# Nanobody substitutions against a PhzF family protein

The target was a PhzF family phenazine biosynthesis protein from Betaproteobacteria, possibly a single domain of it. Its site combined hydrophobic strand and helix surfaces with several arginines.

Target sequence: MWIVAQLNDAASVLDLRPDFARLADLERRLGVTGLTVFGAREHGDDAAIEVRTFAPSCGVEEDPVCGSGNGSVAAFQWRRGLLPPGGTEYVAAQGRCVGRDGRVKISVDTNGTVSVGGSCVTSVEGSLTL

Starting nanobody (VHH): QVQLQESGGGLVMTGGSLRLSCAVSGRISNIILVAWFRQAPGKEREFVSGMQWIDGSSYSADSVKDRFTISRDKTKNTVYLQMNSLKPEDTAVYYCAALALERDGNGRLFLFEEYWGQGTQVTVSS

All structures and binding effects were computed, not measured, and may be mistaken. Numbering runs sequentially along each chain, without an antibody scheme.

Initially, the binder's CDR1 met target A5 and L30, with framework F37 and F47 also against that leucine. CDR2 covered the target's N-terminus and the helix bearing F76, R79 and R80. CDR3 reached target leucines, R22 and R29.

## Step 1: Y59->F and L101->I

With Y59->F and L101->I, predicted binding went up. In CDR2, F59 rested against target M1 and V32 as tyrosine had, and losing the hydroxyl plausibly suited these nonpolar neighbours. In CDR3, L101 had grazed target L7, while I101 also brushed A5 and L16. Either substitution could have helped, and both were carried forward.

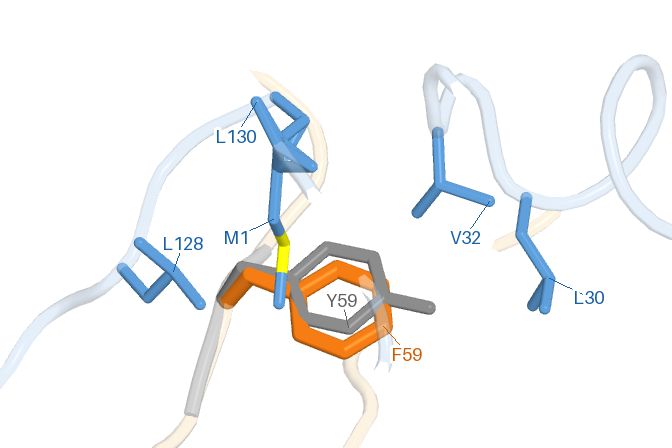
Binder Y59->F, with the old side chain gray, the new one orange, and target M1, L30, V32, L128 and L130 blue. The close-ups each come from a single predicted structure, whose polar contacts are dashed; the text follows the consensus of the predictions, so the two can differ.

## Step 2: F59->Y and E113->F

Following F59->Y and E113->F, the binder was expected to bind less tightly than the best design so far. Y59 kept target M1 and V32 and added L30. In CDR3, E113's salt bridge to target R22 gave way to a glancing phenylalanine contact. The lost charge or the restored hydroxyl could explain the decline, and neither substitution was kept.

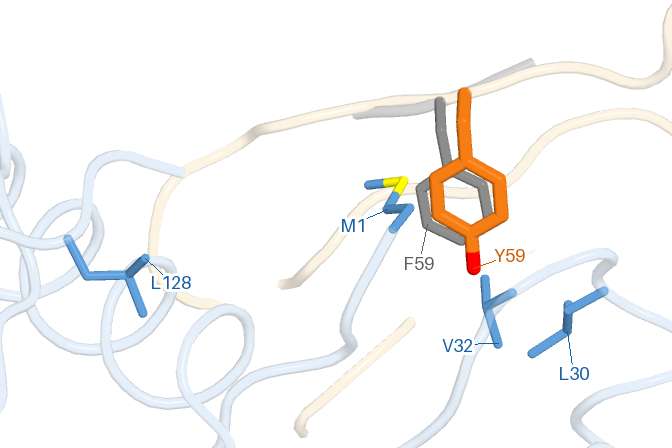
Binder F59->Y beside target M1, L30, V32 and L128.

## Step 3: I54->S and F59->Y

The change to I54->S and F59->Y loosened the modelled hold. In CDR2, I54 had leaned on target F76 and R80, but the smaller serine reached only F76. Y59 retained target M1 and lost V32. Reduced packing at both positions probably mattered, and the pair was dropped.

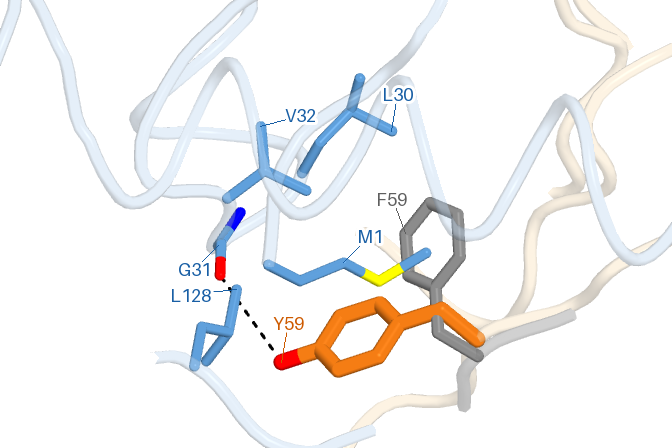
Binder F59->Y with target M1, L30, G31 and V32.

## Step 4: R108->N and F112->I

Carrying R108->N and F112->I in CDR3, the binder was predicted to bind much as before. N108 made no lasting contact, removing both packing and likely repulsion at target R17. Binder position 112 exchanged target L23 for L26 and a backbone hydrogen bond to R22. Gains and losses may have cancelled, and the best design so far stood.

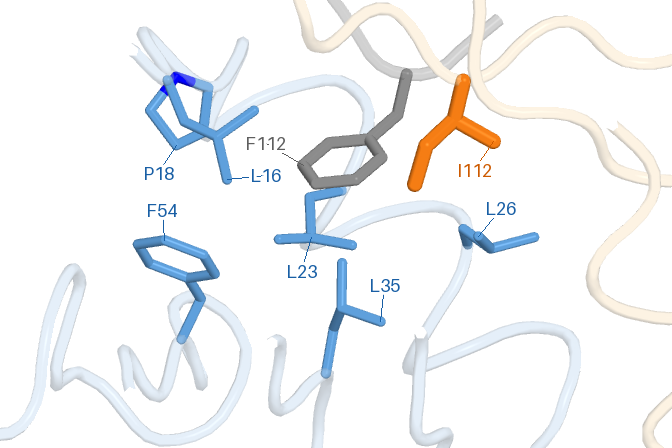
Binder F112->I among target L16, P18, L23, L26 and L35.

## Step 5: D55->T and S57->E

With D55->T and S57->E in CDR2, computed binding stayed about level. T55 kept target F76 but lost aspartate's packing against R80 and salt bridge to R79. S57 had skimmed target R79, whereas E57 lay against target M1, perhaps compensating. Neither was retained.

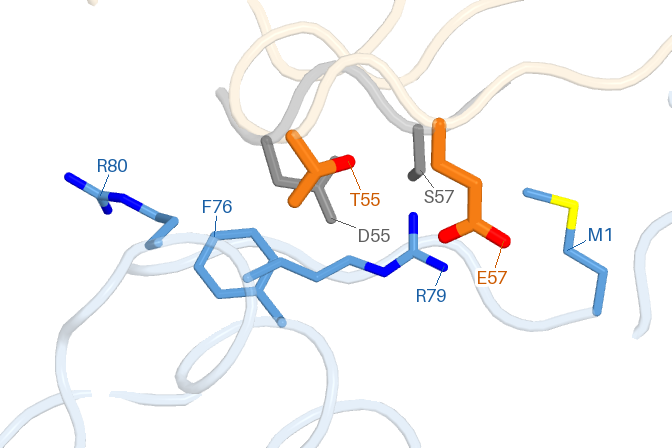
Binder D55->T and S57->E with target M1, F76, R79 and R80.

## Step 6: F59->Y and R108->N

Following F59->Y and R108->N, predicted binding was weaker. Y59 kept its packing and even gained a hydrogen bond to the backbone of target L30, while N108 again let go of target R17. Because R108->N had appeared in a neutral pair, tyrosine was the likelier cause, possibly through the cost of taking its hydroxyl out of water. Both were discarded.

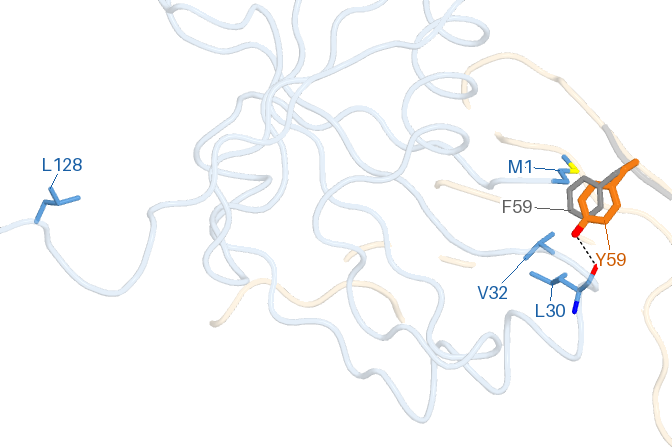
Binder F59->Y near target M1, L30, V32 and L128.

## Step 7: F59->Y and E113->D

The effect of F59->Y and E113->D was a looser predicted hold. The contacts did not explain it: Y59 still met target M1 and V32, D113 preserved the salt bridge to target R22, and binder L111 gained target L16 and P18. The pair was dropped. Every return to tyrosine had fared worse, suggesting a preference for phenylalanine, although none tested it alone.

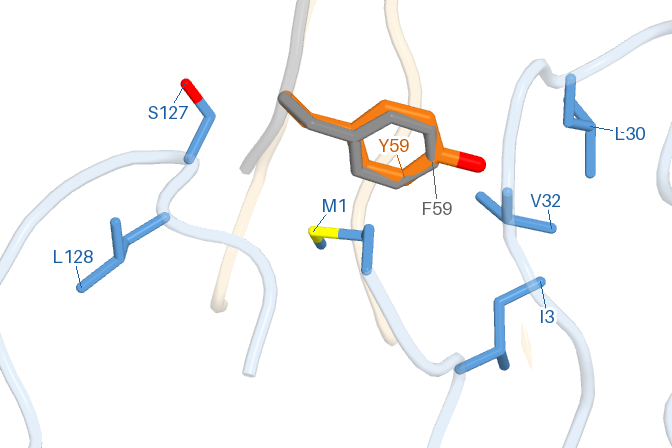
Binder F59->Y alongside target M1, I3, L30 and V32.

## Step 8: F112->L and E114->R

Bearing F112->L and E114->R in CDR3, the binder was predicted to bind far less readily. L112 only grazed target L23, where phenylalanine had packed. E114 had formed a salt bridge with target R29 while lying near D25; R114 reversed this, pairing with target D25 but facing R29's positive charge.

Elsewhere, binder L33 lost target L30, and binder I54 traded packing against target R80 for a backbone hydrogen bond. The charge reversal may have unsettled the wider interface. Neither substitution was kept.

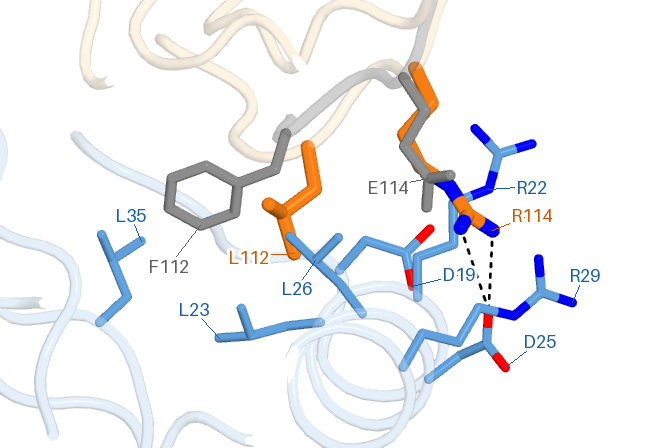
Binder F112->L and E114->R with target R22, L23, D25, L26 and R29.

## Step 9: D55->Q and F59->I

With D55->Q and F59->I, modelled binding went down. Neutral Q55 held target F76 but lost the R79 salt bridge and R80 packing. I59 reached target M1 but no longer V32. Both the charge and the ring's reach may have been useful, and the best design so far was unchanged.

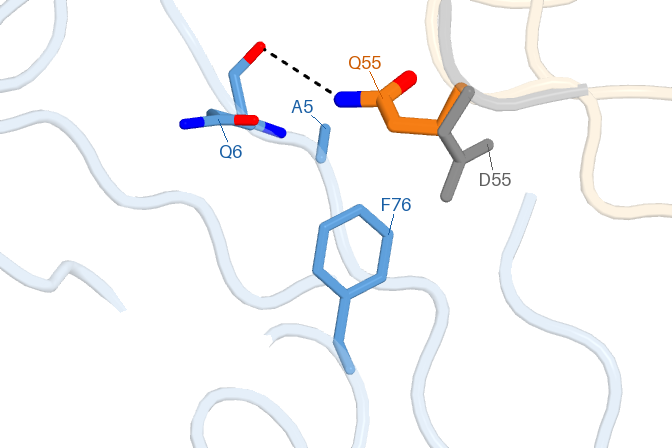
Binder D55->Q with target A5, Q6 and F76, the old binder laid onto the new pose.

## Step 10: I32->T and F59->R

Following I32->T and F59->R, the binder was expected to bind far less tightly. It could not be placed reliably, so its new contacts were unknown. CDR1's I32 had rested on target A5, and binder F59 on target M1 and V32. Polar and charged replacements presumably suited these nonpolar partners poorly, and both were rejected.

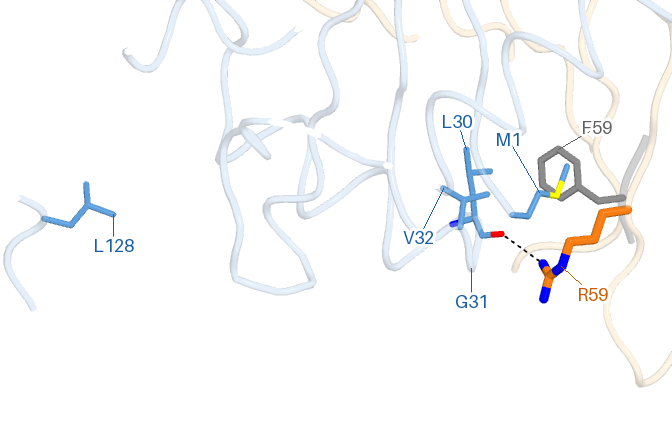
Binder F59->R with target M1, L30, G31 and V32.

## Step 11: L33->T and L99->F

The change to L33->T and L99->F left the computed hold about the same. In CDR1, leucine's packing against target L30 became light threonine contacts with I3 and L30. In CDR3, F99 met target L26 as leucine had. Binder Q52 and L111 gained target M1 and P18 respectively, perhaps offsetting the loss. The pair was not adopted.

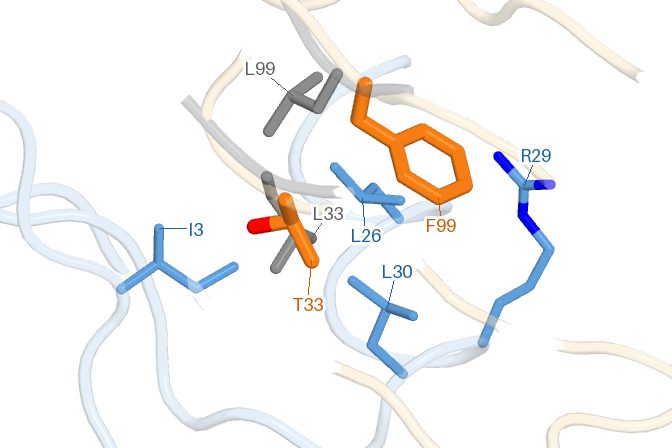
Binder L33->T and L99->F with target I3, L26, R29 and L30.

## Step 12: S29->E and S57->N

Carrying S29->E and S57->N, the binder was predicted to bind more readily. The longer N57 settled against target R79, which serine had only skimmed. CDR1 position 29 made no persistent contact before or after. The new packing offered the visible explanation, though glutamate might have attracted the site's arginines from a distance. Both joined the best design so far.

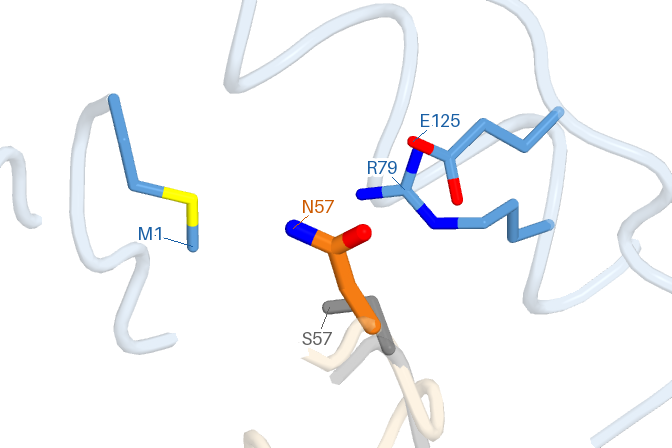
Binder S57->N beside target M1, R79 and E125.

## Step 13: I101->S and L111->F

With I101->S and L111->F in CDR3, predicted binding fell. I101 had brushed target A5 and L7, and binder L111 had nestled among target P18, L23 and L35. Neither replacement kept a stable contact, although binder L33 gained target I3. Serine was perhaps too small and polar, and phenylalanine too bulky. Both were dropped.

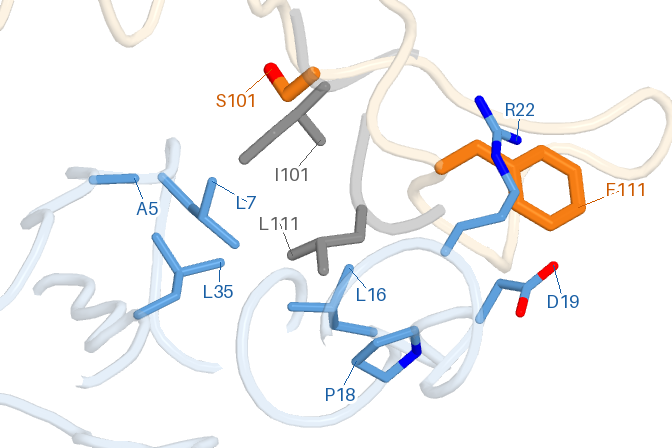
Binder I101->S and L111->F with target A5, L7, L16, P18 and L35.

## Step 14: I54->F and F112->L

Following I54->F and F112->L, modelled binding was tighter. Binder F54 kept target F76 and R80, where a ring could offer aromatic and cation–π interactions. F112 had lain against target R22, L23 and L26; L112 kept the L23 packing and made a backbone hydrogen bond to R22. Both were carried forward, their contributions unresolved. The presence of L112 here pointed to E114->R as the likelier problem in step 8.

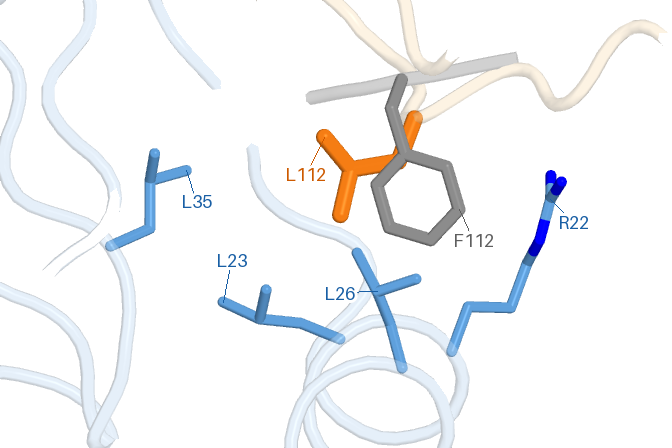
Binder F112->L among target R22, L23, L26 and L35.

## Step 15: I32->V and L33->R

The effect of I32->V and L33->R was a far looser predicted hold, with no trustworthy placement on the target. The original CDR1 residues had covered target A5 and L30. Valine was a conservative replacement, so a long, charged arginine at this hydrophobic patch seemed the likelier cause. Neither was kept.

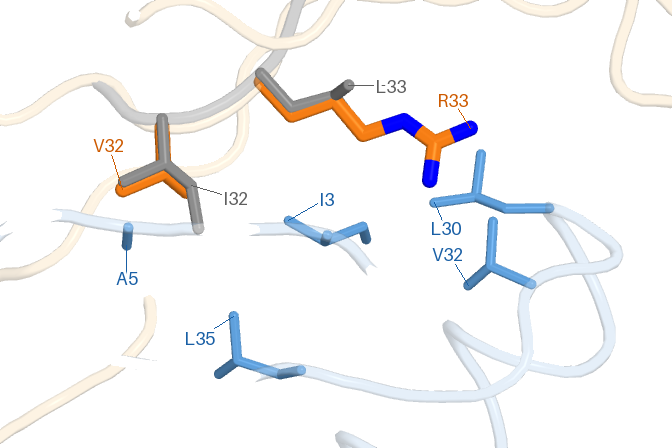
Binder I32->V and L33->R with target I3, A5, L30 and V32, the variant laid onto the earlier design's pose.

## Step 16: F54->E and R108->H

Bearing F54->E and R108->H, the binder was predicted to bind about as readily as the best design so far. E54 preserved packing with target F76 and R80 and added a salt bridge to R80, possibly making up for the lost ring. Binder position 108 only grazed target D15 with either side chain. The pair was not retained.

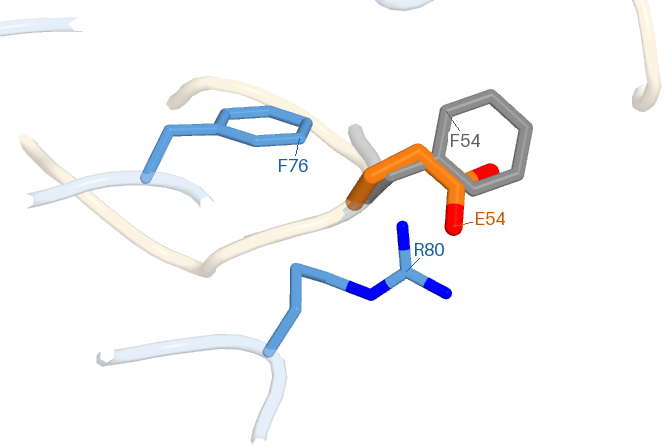
Binder F54->E beside target F76 and R80.

## The resulting design

The overall best came from step 14 and carried S29->E, I54->F, S57->N, Y59->F, L101->I and F112->L. Its predicted binding was far better than the starting design's, with a confidently modelled interface.

Final sequence: QVQLQESGGGLVMTGGSLRLSCAVSGRIENIILVAWFRQAPGKEREFVSGMQWFDGNSFSADSVKDRFTISRDKTKNTVYLQMNSLKPEDTAVYYCAALAIERDGNGRLFLLEEYWGQGTQVTVSS

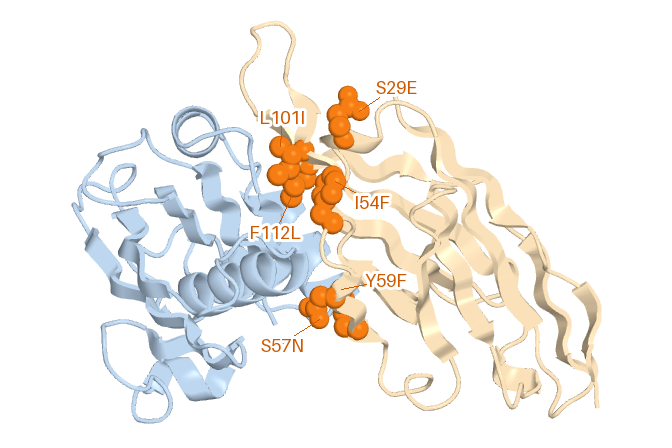
The whole final complex, with the target pale blue, the binder pale orange and side chains differing from the start as orange spheres.

## What this target wanted from a binder

The predictions favored hydrophobic coverage of the target's nonpolar surface: binder F59 on target M1 and V32, binder I32 on target A5, and binder L33, F37 and F47 around target L30. CDR3 supplied aliphatic side chains at 99, 101, 109, 111 and 112, while binder Q52 hydrogen-bonded to the backbone of target V4.

At the target's arginines, they favored acidic partners and packing: binder E114 with target R29, binder D55 and N57 with target R79, and a side chain at binder position 54, such as phenylalanine or glutamate, that reached both target F76 and R80. Binder position 108 appeared tolerant.

The predictions most strongly disfavored variants with arginine at binder positions 33, 59 or 114. Variants with tyrosine or isoleucine at 59, serine at 54 or 101, or phenylalanine at 111 also fared worse. Because substitutions always came in pairs, these single-position preferences remained inferences.